The target was a DUF4174 domain-containing protein from Flavobacteriaceae.

Target sequence: MVVETQNNIIRSGFILIGILMINYAHGQDLNKHLWENRVVLIMTQNQDSKDYQDQIAEFYKFPSELKERKMLIYHVLPQRYTLINDAVDPEQNEWVSSSALFDKFARKNVDFKVVLIGLDGGNKLEKNGLLSAEELFGTIDSMPMRRAELNKKRNR

Starting minibinder sequence: SELEEFERLVDEIDDGKPSASPREIAKFARRANRLLHSGKLSGKEKEAVEYYLEKMSKYLRLVLGFW

Predicted starting complex, target first:
């Protein structure tokens, strides 16, 4: 009885720590996408920059391929961010006033950064320059859940 | 109930012998996460589902590795 009670207390504390670590790694603003979508964060100090414009243009070429892989694209500035799924005009989107995503994922002295977050909420890929569609899709297509999605679709 | 279903799955995970496949457990995790963000849970229920989701997510990361 005492040993069992002690084990329950230890497990409860361990579980609480685990819950906090998951929220901390994924960011609370993105928790709603867990196990639903893969997420790309495009982080920039300035939307007029060449790196940002080149990244938007690269992804704009492949809307169906992004959608098939359950991708969500977040545009992230230091003090605000927005979710843009079909390369819709960013100025017409609803922006969230928050530094949370930029502070969490961009860190200091970053002018431009792209981060891929998997279905599990983990950081899978980071680049301080253009992330090509080829590299993005190649990375996603190597994941176990993506391979299972492709096999099920083919066997239909 | 759905909460009882999550609890039973998590108990099996804690025992190291879940009968559900990783793909099925991922569907449970998705359902749990949607429930958390539905606005329909309160207090104790929300804490329970958060716990269940964490356990399922930790297990999936362990058995499947890179996602």
């Amino acid at each position: 009885m005492v040993v069992e009670t002690q084990n329950n207390i230890i497990r409860s504390g361990f579980i609480l720590i685990g819950i906090l670590m998951i929220n901390y790694a994924h960011g609370q603003d993105l928790n709603k996408h867990l196990w639903e979508n893969r997420v790309v964060l495009i982080m920039t100090q300035n939307q007029d920059s060449k790196d940002y414009q080149d990244q938007i243009a690269e992804f704009y070429k492949f809307p169906s391929e992004l959608k098939e892989r359950k991708m969500l694209i977040y545009h992230v500035l230091p003090q605000r961010y927005t979710l843009i799924n079909d390369a819709v005009d960013p100025e017409q989107n609803e922006w969230v006033s928050s530094s949370a995503l930029f502070d969490k994922f961009a860190r200091k002295n970053v002018d431009f950064k792209v981060v891929l977050i998997g279905l599990d909420g983990g950081n899978k890929l980071e680049k301080n320059g253009l992330l090509s569609a080829e590299e993005l899709f190649g990375t996603i297509d190597s994941m176990p859940m993506r391979r299972a999605e492709l096999n099920k679709k083919r066997n239909r | 109930s759905e909460l009882e279903e999550f609890e039973r799955l998590v108990d099996e995970i804690d025992d190291g012998k879940p009968s559900a496949s990783p793909r099925e457990i991922a569907k449970f995790a998705r359902r749990a996460n949607r429930l958390l963000h539905s606005g329909k849970l309160s207090g104790k229920e929300k804490e329970a589902v958060e716990y269940y989701l964490e356990k399922m997510s930790k297990y999936l990361r362990l058995v499947l590795g890179f996602w």

All structures and binding effects described here were computed predictions, and none was measured experimentally.

## Step 1: L53E

L53E produced weaker predicted binding than the starting design, which remained the incumbent. Neither version could be placed reliably on the target, so contacts could not explain the cost of replacing this helix 3 leucine with a charged residue.

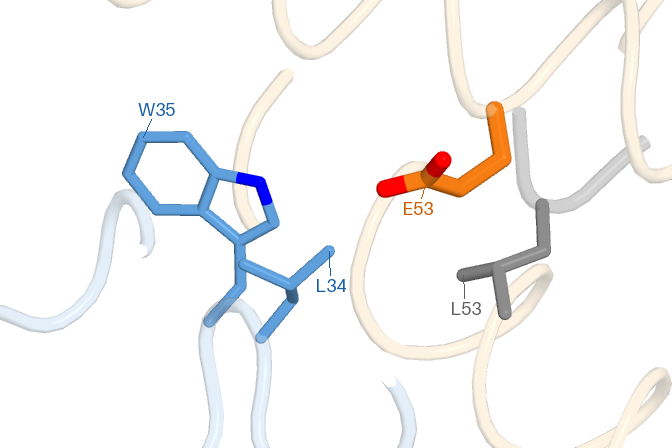
L53E, with the old side chain in gray, the new one in orange, and target residues Leu34 and Trp35 in blue. Throughout, dashed lines are the polar contacts of just the one model drawn; the text counts only contacts that most of the models share.

## Step 2: R30I and Y51V

For the variant with R30I and Y51V, binding was expected to be on par with the incumbent's. Removing a charge from helix 2 and an aromatic ring from helix 3 left the binding mode unresolved. Neither substitution was kept.

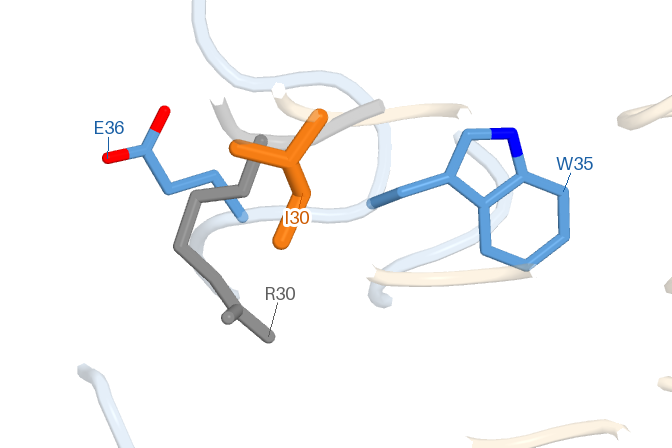
R30I, with target residues Trp35 and Glu36.

## Step 3: H37D

Predicted affinity following H37D turned out lower. The substitution put a negative charge on helix 2, but without a dependable pose before or after, the loss could not be traced to a contact. The binder kept His37.

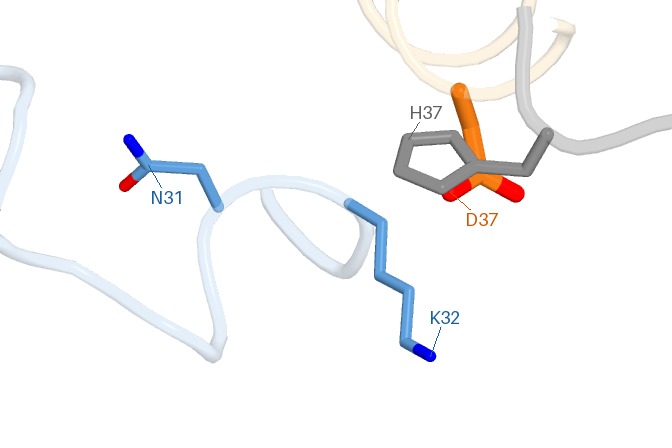
H37D, with target residues Asn31 and Lys32.

## Step 4: L60K

Introducing L60K brought a decline in modelled binding. Another helix 3 leucine had become charged, possibly at the expense of hydrophobic packing, though both complexes were too uncertain to show this. The starting design stayed the incumbent.

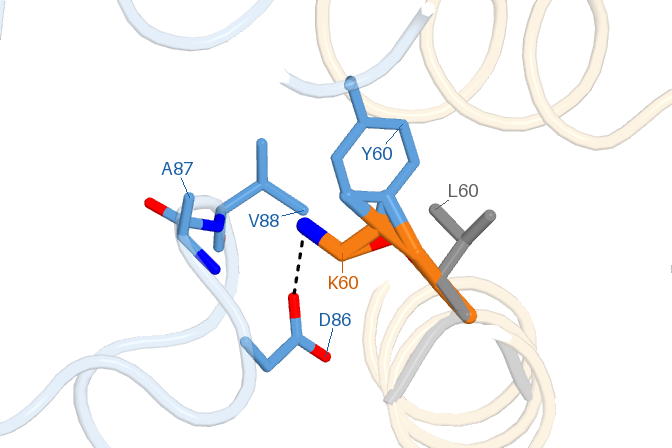
L60K, with the old binder laid onto the new pose and target residues Tyr60, Asp86, Ala87 and Val88.

## Step 5: G65P

Compared with the incumbent, the binder carrying G65P showed a large gain in predicted affinity, and it became the new incumbent. The complex now had a well-defined pose, yet Pro65, in the loop after helix 3, only grazed the target's Asp120 and Lys124. Glycine leaves a backbone flexible whereas proline restricts it, so the benefit probably came from shaping the binder's tail for binding.

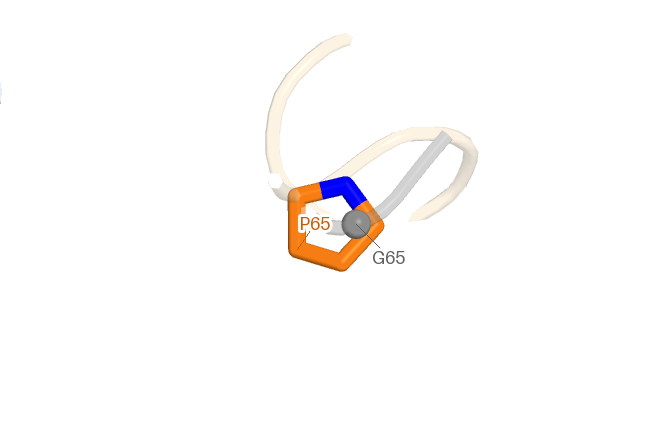
G65P, with no target residue close enough to be drawn.

## Step 6: R61Y

What R61Y produced was weaker predicted binding. Arg61 on the binder's helix 3 had hydrogen-bonded to the backbone of target Asp120, whereas tyrosine hardly reached that residue.

The pose also shifted. The binder's Ala26, Lys27 and Phe66 gained packing against target Trp35, Met145 and Ser142, respectively, while its His37 and Leu53 lost contact with target Asn31 and Leu34. The arginine's hydrogen bond seemed to help position the whole binder, and Arg61 was retained.

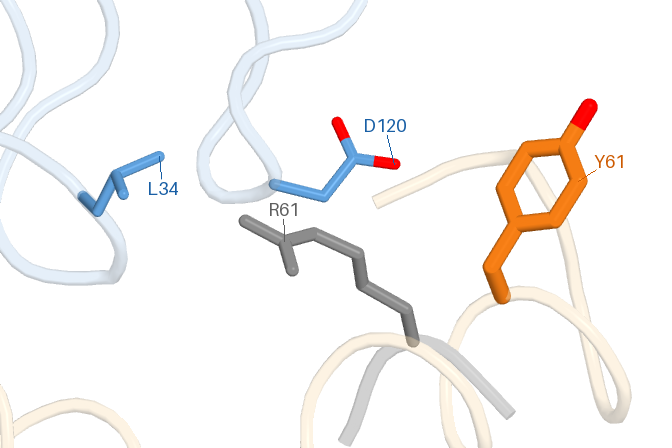
R61Y, with target residues Leu34 and Asp120.

## Step 7: W67S

For the W67S variant, binding was expected to be stronger than the incumbent's, and the substitution was carried forward. The binder's terminal tryptophan had rested against target Trp35, Leu119, Asp120 and Met145. Serine kept only the Met145 contact and the hydrogen bond between its own backbone and that of Leu119.

Elsewhere, binder Ala26 replaced Arg23 against target Met145, and binder Phe66 traded target Pro144 for Thr139. The smaller residue may have let these other positions settle more favorably.

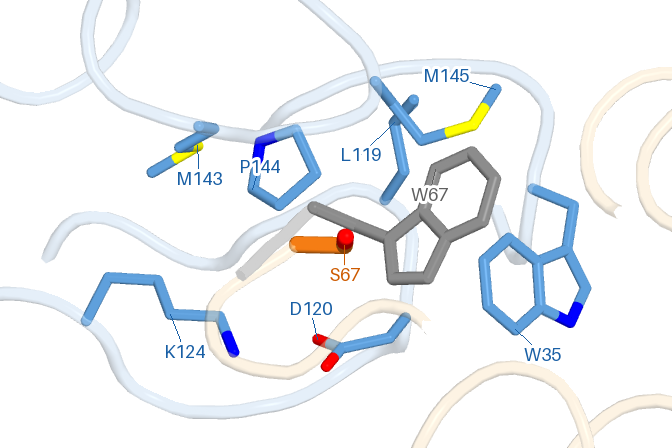
W67S, with target residues including Trp35, Leu119, Asp120 and Met145.

## Step 8: N33L

Computed affinity following N33L turned out far lower. Asn33 on the binder's helix 2 had hydrogen-bonded to the backbone of target Asn31, Lys32 and Leu34. Leucine is similar in size but its side chain cannot form these bonds, and the variant had no reliable pose. This suggested that the amide anchored the interface, and Asn33 stayed.

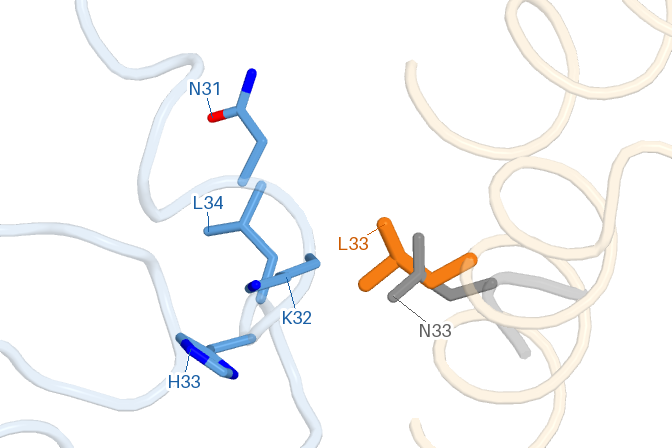
N33L, with target residues Asn31, Lys32, His33 and Leu34.

## Step 9: E54F and S67K

Introducing E54F with S67K brought a steep decline in predicted binding, and both were dropped. Glu54 on helix 3 had only brushed target Met21, while the terminal Ser67 had bonded to the backbone of target Leu119 and touched Met145. Afterward, the binder's placement became uncertain. Either the bulky ring or the long, charged lysine could have disrupted the fit, and their effects could not be separated.

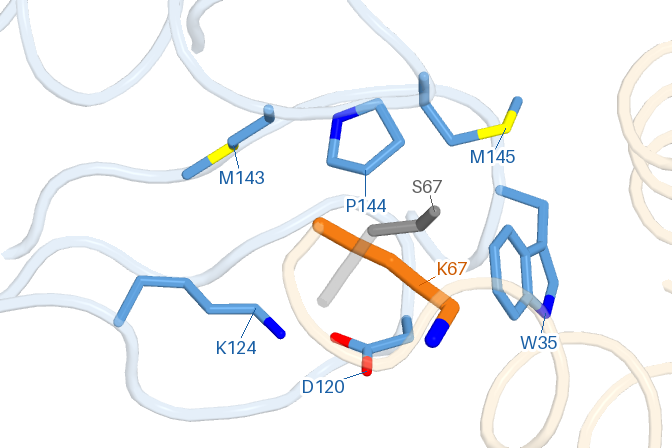
S67K, with target residues including Trp35, Asp120, Lys124 and Met145.

## Step 10: R23F and L62K

Against the incumbent, the binder carrying R23F and L62K showed a gain in predicted affinity, and both substitutions were kept. Arg23 on helix 2 had held its positive charge near target Lys152, whereas Phe23 lay against target Met145 and Ala148. Position 62 on helix 3 made no lasting target contact in either form. Exchanging repulsion for nonpolar packing was a plausible explanation, although neither substitution was tested alone.

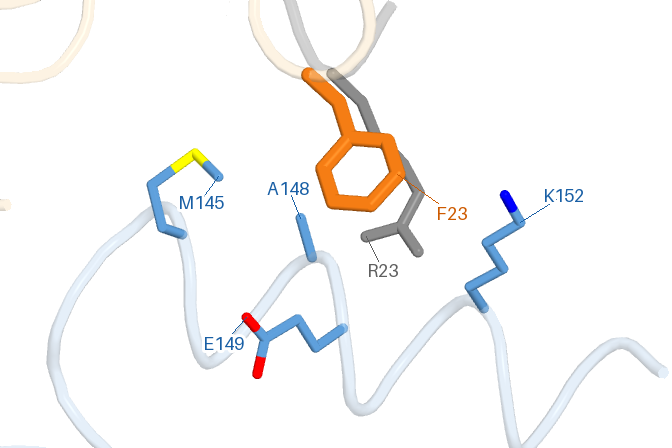
R23F, with target residues Met145, Ala148, Glu149 and Lys152.

## Step 11: L53F

L53F left predicted binding essentially unaltered. Leu53 on helix 3 had packed against target Leu34, and phenylalanine kept that contact while also reaching Trp35. The binder's Phe23 and Arg61 picked up target Lys152 and Trp35, respectively. The added contacts brought no clear benefit, so Leu53 remained.

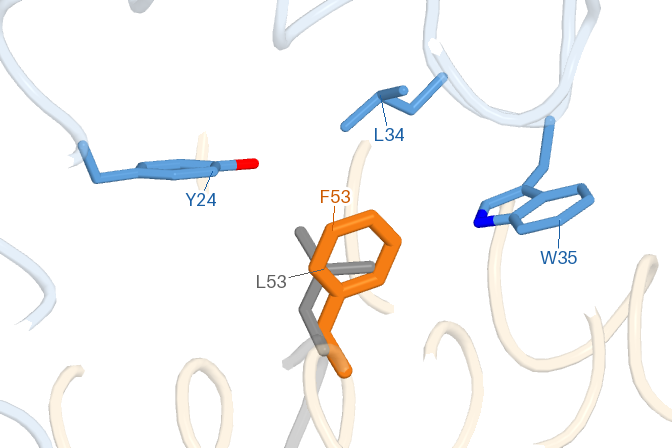
L53F, with target residues Tyr24, Leu34 and Trp35.

## Step 12: P65L

For the P65L variant, binding was expected to be weaker than the incumbent's. Both residues only skimmed target Pro144, so contacts did not explain the difference. Proline had now outperformed both glycine and leucine in this loop, consistent with a role in constraining the backbone, and it was retained.

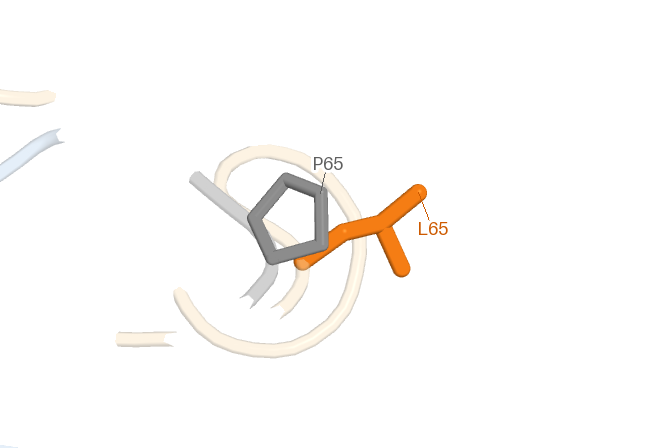
P65L, with no target residue near enough to be drawn.

## Step 13: F66I

Modelled affinity following F66I turned out far lower. Phe66 in the binder's tail had nestled against target Lys124, Thr139 and Met143, while isoleucine made only glancing contact with Lys124, Met143 and Pro144. A shorter, branched side chain apparently could not cover this patch, despite being hydrophobic. Phe66 stayed.

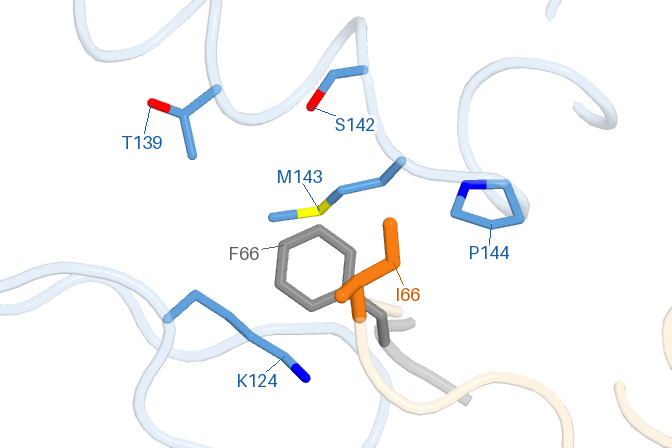
F66I, with target residues Lys124, Thr139, Ser142, Met143 and Pro144.

## Step 14: V10A and Y52R

Introducing V10A with Y52R gave no real shift in predicted binding. Neither position, on helix 1 and helix 3 respectively, engaged the target consistently before or after, which fitted the neutral result. The incumbent stood.

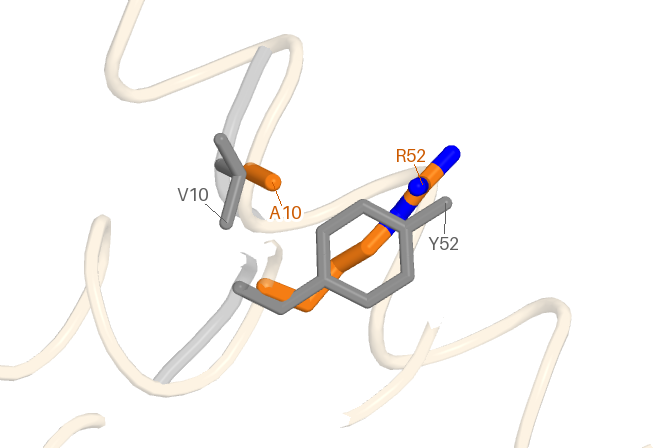
V10A and Y52R, with no target residue close enough to be drawn.

## Step 15: Y52R and F66W

Compared with the incumbent, the binder carrying Y52R and F66W showed no appreciable change in predicted affinity, and the pair was not adopted. Position 52 again had no stable target contact. Trp66 preserved the packing against target Lys124, Thr139 and Met143 and added a hydrogen bond to Ser142. The patch appeared to accept either aromatic residue, with no evident reward for the extra bond.

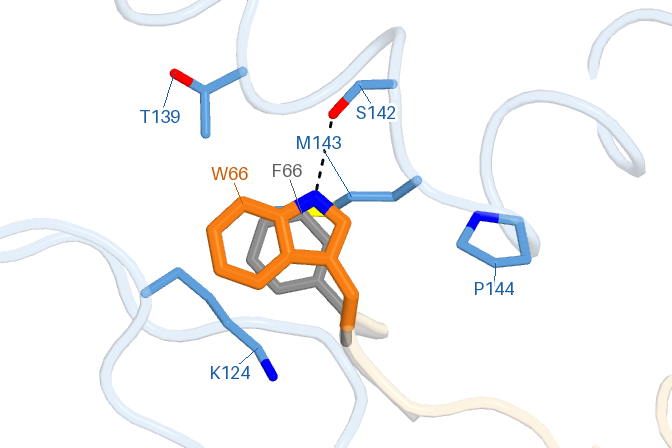
F66W, with target residues Lys124, Thr139, Ser142, Met143 and Pro144.

## Step 16: D14E

D14E produced about the same computed binding and was not kept. It lengthened a helix 1 side chain while preserving its charge, and neither version made sustained contact with the target.

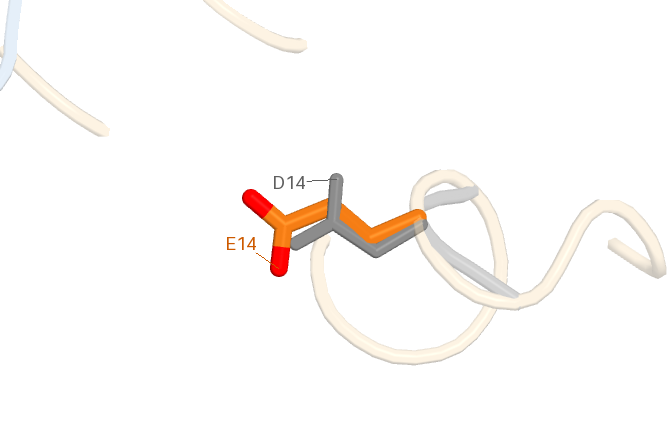
D14E, with the old binder laid onto the new pose and no target residue close enough to be drawn.

## The resulting design

The best design overall was the incumbent from step 10, carrying R23F, L62K, G65P and W67S. It was predicted to bind far better than the start, with a confidently modelled interface.

Final sequence: SELEEFERLVDEIDDGKPSASPFEIAKFARRANRLLHSGKLSGKEKEAVEYYLEKMSKYLRKVLPFS

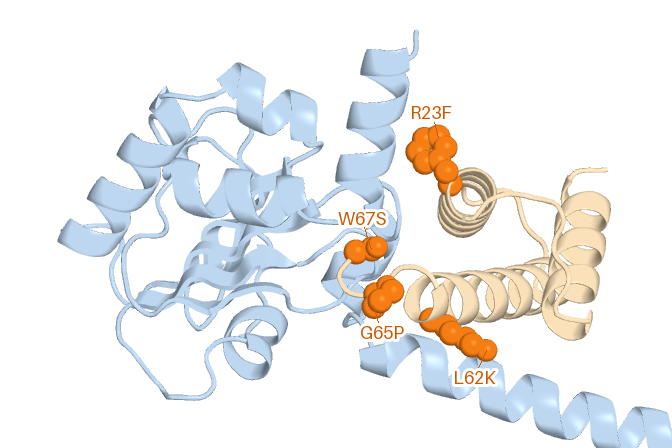
The whole final complex, with the target in pale blue, the binder in pale orange and the side chains that differ from the start as orange spheres.

## What this target wants

The predictions favored an interface built from helix 2, helix 3 and the tail, with polar side chains bonding to the target's backbone. Binder Asn33 engaged target Asn31, Lys32 and Leu34, and binder Arg61 engaged target Asp120. The target's Trp35 was surrounded by the binder's Ala29, Arg30, Ser57 and Leu60, although their individual contributions were not tested in this pose. Position 53 suited a hydrophobic residue, leucine or phenylalanine, against target Leu34.

In the tail, the predictions favored proline at 65, an aromatic ring at 66 against target Lys124, Thr139 and Met143, and serine over tryptophan at 67, where the backbone bonded to target Leu119. Phenylalanine at 23, against target Met145 and Ala148, was favored over arginine near Lys152, though it was only tested together with L62K.

The changes to avoid, by these predictions, were leucine at 33, tyrosine at 61, glycine or leucine at 65, isoleucine at 66, and E54F combined with S67K. Glutamate at 53, aspartate at 37 and lysine at 60 were also disfavored, though only in designs with uncertain poses. Extra contacts alone did not reliably improve predicted binding.